# Side-chain replacements in a minibinder against a PadR family regulator

The site on this PadR family transcriptional regulator from Cyanophyceae poses a mixed chemical problem. Its helices present aromatic and aliphatic side chains among acidic and basic ones, so a binder has to cover nonpolar surface while accommodating charges of both signs.

The target sequence is: MAISHAILAALLECSCSGYDLSKRFAGSVGFFWHATQQQIYRELSKLEEQGYAIAEVIHQEGRPDKKVLSITETGKDFLRDWIKEPLEVSPLKDELLVKMFAGELVAKATIIKELENHRSQHKITLNTYLAIKNKFFPEPNTLPLIEKYRYLTLQKGISHETEWLSWCENAIAFLQEA

The starting design, a helical minibinder of 76 residues, is: NRRRRRRRRIRRRMRRLRQRKEFLKMLLAAIIVMLNSSDGSKKERKDLLEEIEDIMEQLDDVEEQMAELEEEEAAQ

Modelled complex:
């Protein structure tokens, strides 16, 4: 279910040259979901059968035929309906919290080390997001709507990573004082 | 004529670069959504961060090529 929608969402921006898009999109879809190539081909075949995506085979002289994939109008309608469906808040699942809940079984230094490891990982992600923001979104209020949506997903990530860093730092300080 | 053909070549290359830039920006947004999703392994997060760096480098290259074409066009 999520794979189908993700593939269609990626195909939504395929108003560009089909040649370049088909090569990069096939690689991007695989990377995007960490799905096997078999899983991706199965989902693409289902989407074609349902009329949500269309494949065009382009003959290339002296080279293998090239398959270009595009979302159809029916596929856009399917994606529209899915976007309009209400979504409940996702439950939080975090193994670090479970480890901390059982943390009395280990030395306090073990928990602090894990918090320091998490702090470092979140700092790396935050710095990456801030670089993207500074390069492409210095004045987000002036952007067209599609770029505003891209900005909002980035901004949510920045907020998330900032909160994680603050929580890790406070937790480390709290445990070191106690 | 030669000048007209050169202007058409520049326009086609610029159009291709703009399309490539938009595609790379879309890929970047998709990977950010994946990173923002709960629950990636440390290896998956590292792979996604490396892909972001690669896309940022490709965007820098596209922007450099666009700047070169703008300079060439201005010299017409």
């Amino acid at each position: 279910m999520a794979i189908s929608h993700a593939i269609l969402a990626a195909l939504l921006e395929c108003s560009c040259s089909g040649y370049d898009l088909s090569k990069r999109f096939a690689g991007s879809v695989g990377f995007f979901w960490h799905a096997t190539q078999q899983q991706i081909y199965r989902e693409l075949s289902k989407l074609e059968e349902q009329g949500y995506a269309i494949a065009e085979v382009i003959h290339q002289e002296g080279r293998p035929d090239k398959k270009v994939l595009s979302i159809t109008e029916t596929g856009k309608d399917f994606l529209r309906d899915w976007i309009k469906e209400p979504l409940e808040v996702s439950p939080l699942k975090d193994e670090l919290l479970v480890k901390m809940f059982a943390g009395e079984l280990v030395a306090k230094a073990t928990i602090i080390k894990e918090l320091e490891n998490h702090r470092s990982q979140h700092k790396i992600t935050l710095n990456t997001y801030l670089a993207i923001k500074n390069k492409f979104f210095p004045e987000p209020n002036t952007l067209p709507l599609i770029e505003k949506y891209r900005y909002l997903t980035l901004q949510k990530g920045i907020s998330h990573e900032t909160e994680w860093l603050s929580w890790c730092e406070n937790a480390i300080a709290f445990l070191q004082e106690a | 004529n030669r000048r007209r053909r050169r202007r058409r070549r520049i326009r086609r290359r610029m159009r291709r670069l703009r399309q490539r830039k938009e595609f790379l920006k879309m890929l970047l947004a998709a990977i950010i959504v994946m990173l923002n999703s709960s629950d990636g392994s440390k290896k998956e997060r590292k792979d996604l961060l490396e892909e972001i760096e690669d896309i940022m480098e490709q965007l820098d290259d596209v922007e450099e090529q666009m700047a070169e074409l703008e300079e060439e066009e201005a010299a017409q």

All structures and changes in binding described here are computational predictions, not experimental observations. Each candidate is built from, and compared with, the best design so far, called the working design. Residues belong to the binder unless marked as the target's.

## Candidate 1

A30->M/D47->K/E53->Y is predicted to bind better and becomes the working design. On helix 1, A30 rests against target F32, whereas the longer methionine reaches target A10, plausibly filling nonpolar space. On helix 2, K47 lies against target F31, which aspartate only grazed, and Y53 adds packing and a hydrogen bond at target T128. Their individual contributions cannot be separated.

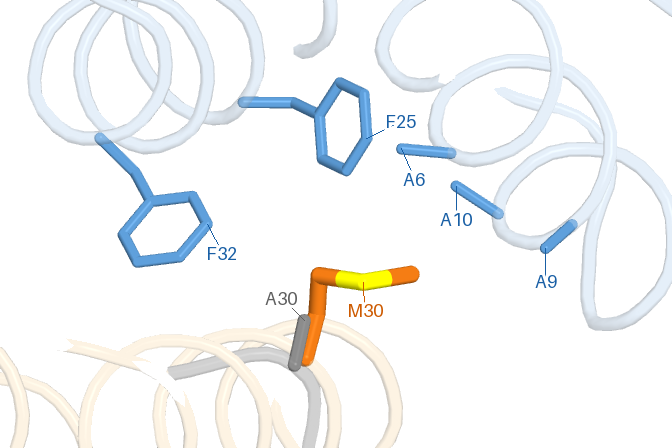
A30->M near target A6, A10, F25 and F32, with the old side chain gray, the new one orange and target residues blue. Throughout, dashed lines are the polar contacts of just the one model drawn; the description keeps to bonds found in a majority of the models.

## Candidate 2

M26->I/I32->L/Q58->W comes out far behind in the prediction and is dropped. In the working design, M26 covers target A10, E13 and C14, I32 sits against target Y129, I132 and L154, and Q58 skims target R24. The candidate cannot be placed reliably, so its contacts are unknown. Branched isoleucine may fit poorly where flexible methionine lay.

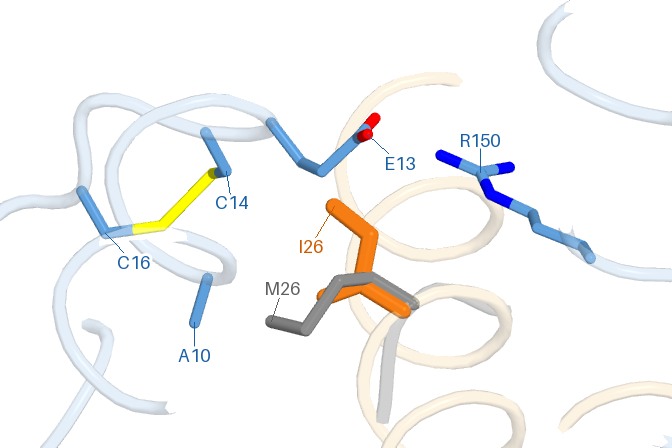
M26->I near target A10, E13 and C14.

## Candidate 3

M26->I/L35->E/E44->G is predicted to bind far worse, and the working design stands. No dependable complex emerges. Glutamate puts a charge where L35 meets target T125 and Y129, while glycine removes the side chain lying on target F31 and may loosen helix 2. M26->I is shared with the previous candidate, making it suspect without isolating it.

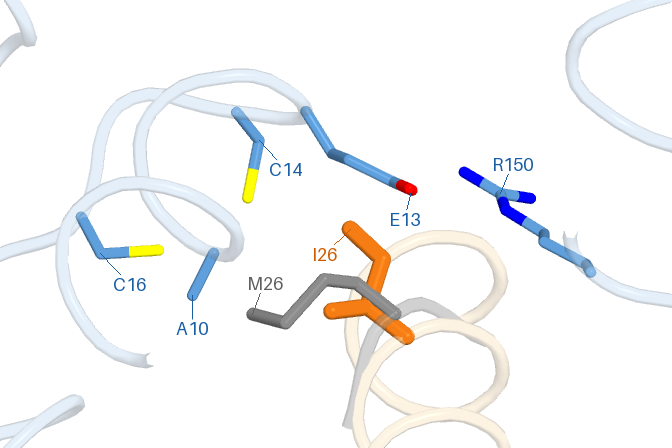
M26->I beside target A10, C14, C16 and R150.

## Candidate 4

With K25->Q/L27->W/I31->N, predicted binding is about unchanged, and the replacements are not kept. Q25 gives up a salt bridge to target E147 but also removes a positive charge near target R150. W27 retains leucine's contacts with target R24 and F25 and adds target V29, while N31 trades packing for a hydrogen bond at target S28. These changes along helix 1 may offset one another.

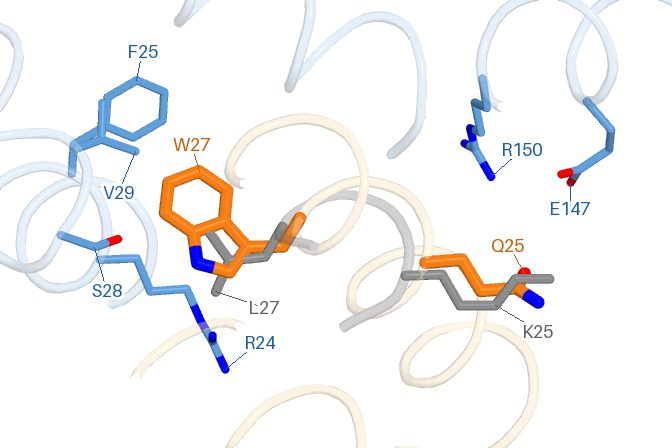
L27->W/K25->Q with target R24, F25, V29, E147 and R150.

## Candidate 5

The prediction puts E44->K/M56->Y/Q58->Y behind the working design, which is retained. Along helix 2, the original residues touch target F31, target A131 and I132, and, faintly, target R24, respectively. A rigid ring may be awkward in place of M56, but the modelled complex is too uncertain to explain the result.

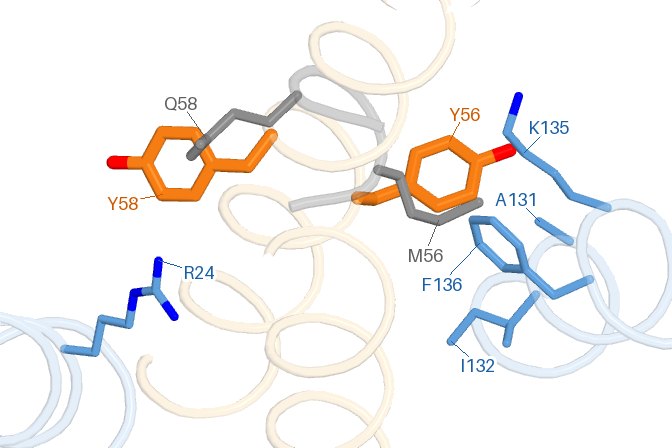
M56->Y/Q58->Y near target R24, A131 and I132.

## Candidate 6

S37->N/R45->Y/I55->L is predicted to bind worse and is set aside. N37 loses serine's contact with target F32. R45 forms a hydrogen bond to target T125 and a salt bridge to target E161; neutral tyrosine instead leans on the former and hydrogen-bonds to the latter. Position 55 stays marginal. Packing also lapses at L35 and N36, so a looser end of helix 1 may contribute.

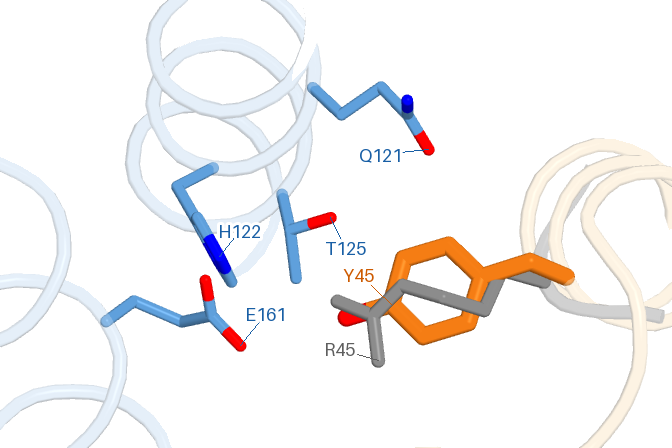
R45->Y with target Q121, T125 and E161.

## Candidate 7

R20->Q/N36->Y/S37->F comes out behind in the prediction and is not carried forward. N36 hydrogen-bonds to target Y129 and the backbone of target T153. Tyrosine abandons these bonds to lie against target K156 and H160, a plausible cost. F37 makes no lasting contact where serine touched target F32, although Q20 gains packing against target R24.

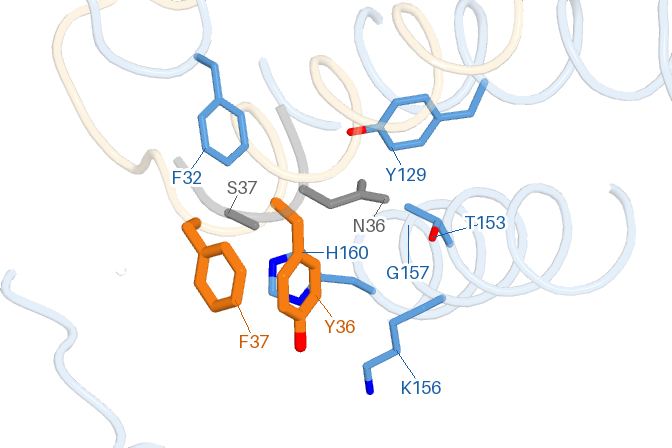
N36->Y/S37->F among target F32, Y129, T153, K156 and H160.

## Candidate 8

For L28->W/E44->R/R45->M, predicted binding is much worse, so the working design stays. L28 normally nestles against target I132 and F136, where tryptophan may be too bulky. Methionine cannot reproduce the polar bonds of R45, and R44 reverses the charge beside target F31. Without a trustworthy modelled arrangement, these explanations remain conjecture.

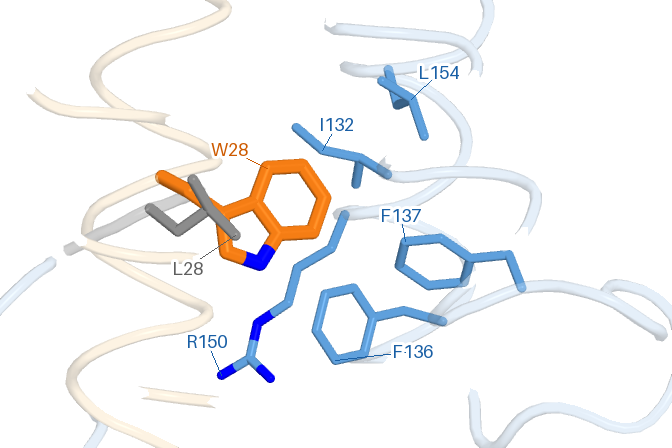
L28->W near target I132, F136 and L154.

## Candidate 9

F23->K/M34->L/Q58->W is predicted to bind worse and is discarded. The F23 ring covers target C16 and D20, whereas lysine touches target C14. L34 preserves methionine's contacts with target V29, F32 and W33 but misses target S28, and W58 finds no steady partner. Reduced coverage by helix 1 may outweigh packing gained at I52 and M56.

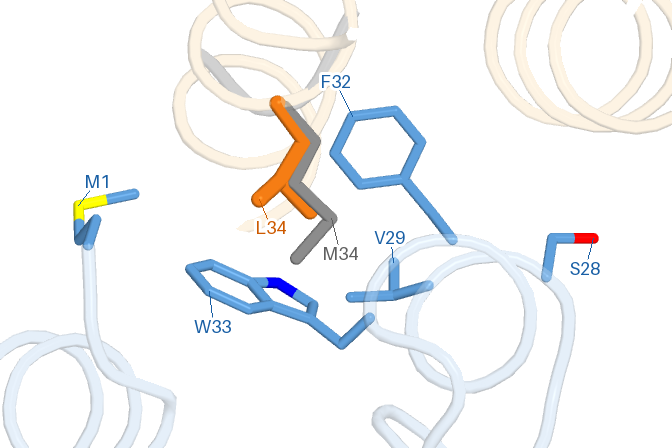
M34->L with target S28, V29, F32 and W33.

## Candidate 10

M34->Y/N36->S/E44->K falls behind in the prediction, leaving the working design unchanged. Y34 contacts target F31 and F32 but loses methionine's hold on target S28, V29 and W33. S36 lacks asparagine's hydrogen bonds, probably because it is too short. K44 rests on target F31 as glutamate did, so the other replacements are the likelier causes.

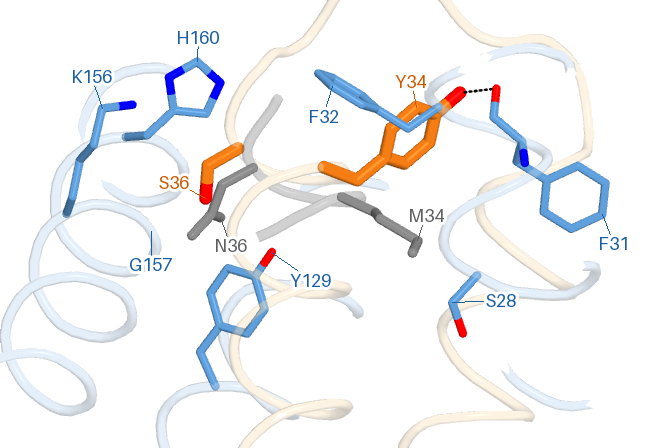
M34->Y/N36->S near target F31, F32, Y129 and G157.

## Candidate 11

I32->V/N36->Q/L49->I comes out ahead in the prediction and becomes the working design. Q36 loses the hydrogen bond to target Y129 but bonds to the backbone of target G157 as well as target T153. Unlike tyrosine or serine, it preserves an amide, which may be what this position favors. The smaller V32 keeps target Y129 and L154 while releasing target I132, now contacted by binder I52. I49 sits more loosely on target T128 than leucine did, and R45 loses its salt bridge.

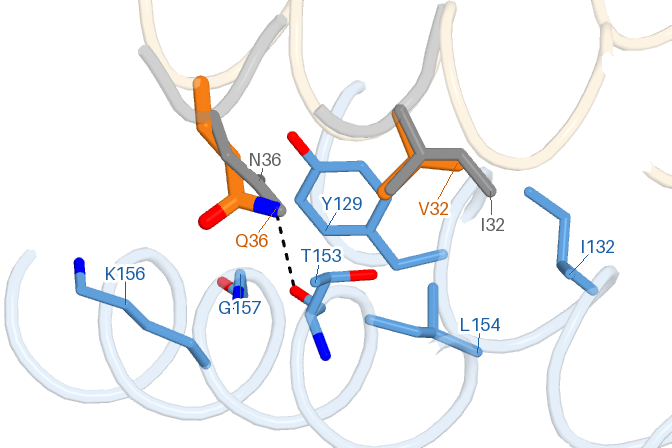
N36->Q/I32->V with target Y129, I132, T153, L154 and G157.

## Candidate 12

R45->F/I49->V/Q58->Y is predicted to bind worse and is not adopted. F45 exchanges the hydrogen bond to target T125 for packing against target I124 and T125, while positions 49 and 58 still only brush the surface. Every candidate so far that replaces R45 fares worse, suggesting that its bond matters, although other replacements always accompany it.

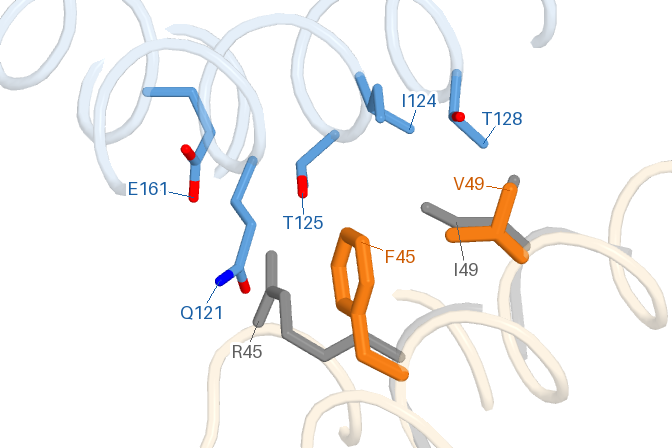
R45->F/I49->V beside target I124, T125 and T128.

## Candidate 13

The prediction places E22->K/K25->R/Q58->E ahead, and all three replacements enter the working design. K22 removes a negative charge near target E147 and touches target C14. R25 keeps the salt bridge to target E147 and adds packing against target F136, though it remains near the positive target R150. E58 turns a glancing contact with target R24 into a salt bridge, which binder E51 also forms. Better charge matching is a likely explanation.

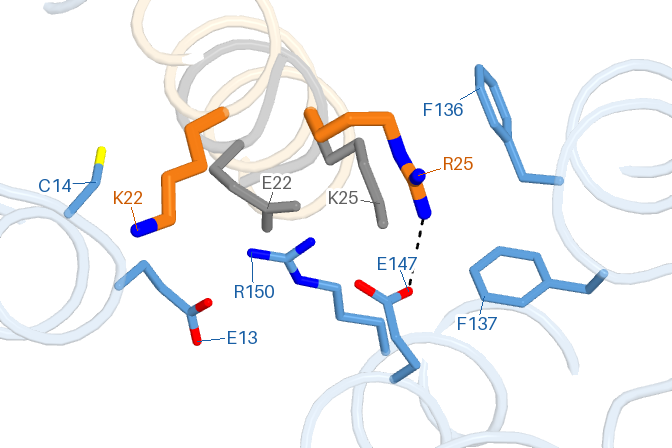
K25->R/E22->K near target C14, F136, E147 and R150.

## Candidate 14

With Q19->L/L48->R/Y53->N, the binder is predicted to bind worse, and the working design is kept. R48 still touches target F32 and hydrogen-bonds to the backbone of target G27 and S28, but placing a charge in leucine's position may carry a desolvation cost. N53 loses tyrosine's contact with target T128, and L19 loses a faint one with target C14 and S15.

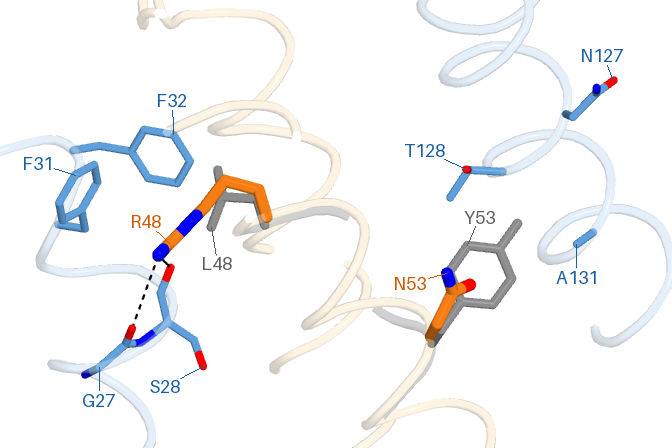
L48->R/Y53->N with target G27, S28, F32 and T128.

## Candidate 15

R12->E/R16->D/S37->I is predicted to bind better and is adopted. I37 settles against target F32, which serine only grazes in the working design. Since neither asparagine nor phenylalanine held that contact, a compact aliphatic group seems to suit it. D16 removes a positive charge near target R63, perhaps easing repulsion, though neither D16 nor E12 makes steady contact.

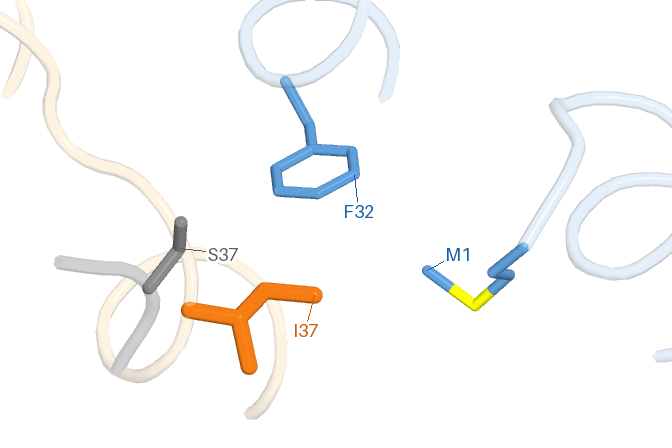
S37->I beside target M1 and F32.

## The final design and what the target favors

Candidate 15 is the best design overall and is predicted to bind far better than the start. It combines the replacements of candidates 1, 11, 13 and 15.

Its sequence is: NRRRRRRRRIRERMRDLRQRKKFLRMLLAMIVVMLQISDGSKKERKKLIEEIYDIMEELDDVEEQMAELEEEEAAQ

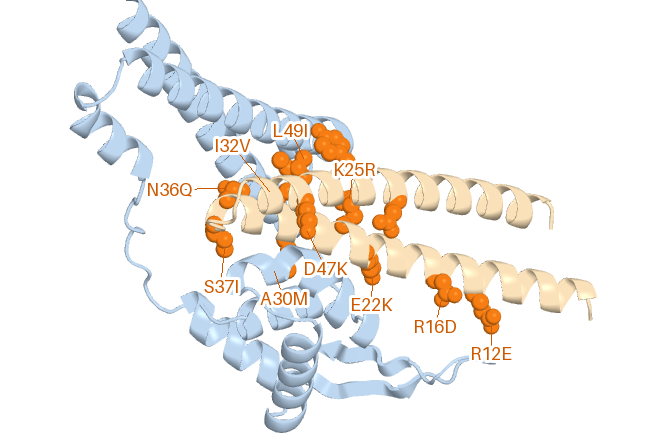
The final complex, with the target pale blue, the binder pale orange and side chains that differ from the start as orange spheres.

The predictions favor a nonpolar face on helix 1. Flexible M26 and M30 meet the surface around target A10, M34 and I37 cover target F32, and aromatic F23 lies over target C16, D20 and R24. Aliphatic L28, V32 and L35 engage target F136, L154 and Y129, respectively. Helix 2 extends the packing through L48 on target S28 and through I52, Y53 and M56 around target T128 and I132.

Around this face, the predictions favor matched polar groups: an amide at 36 reaching the backbone of target T153 and G157, arginine at 45 for target T125, basic residues at 22 and 25 near target E147, and acids at 51 and 58 for target R24 and at 60 for target K135.

They disfavor candidates with isoleucine at 26, tryptophan at 28, aromatics at 58 or charge at 35 or 48, and those that give up M34, R45 or the amide at 36. Because replacements always arrive in groups, each single-position preference remains an inference.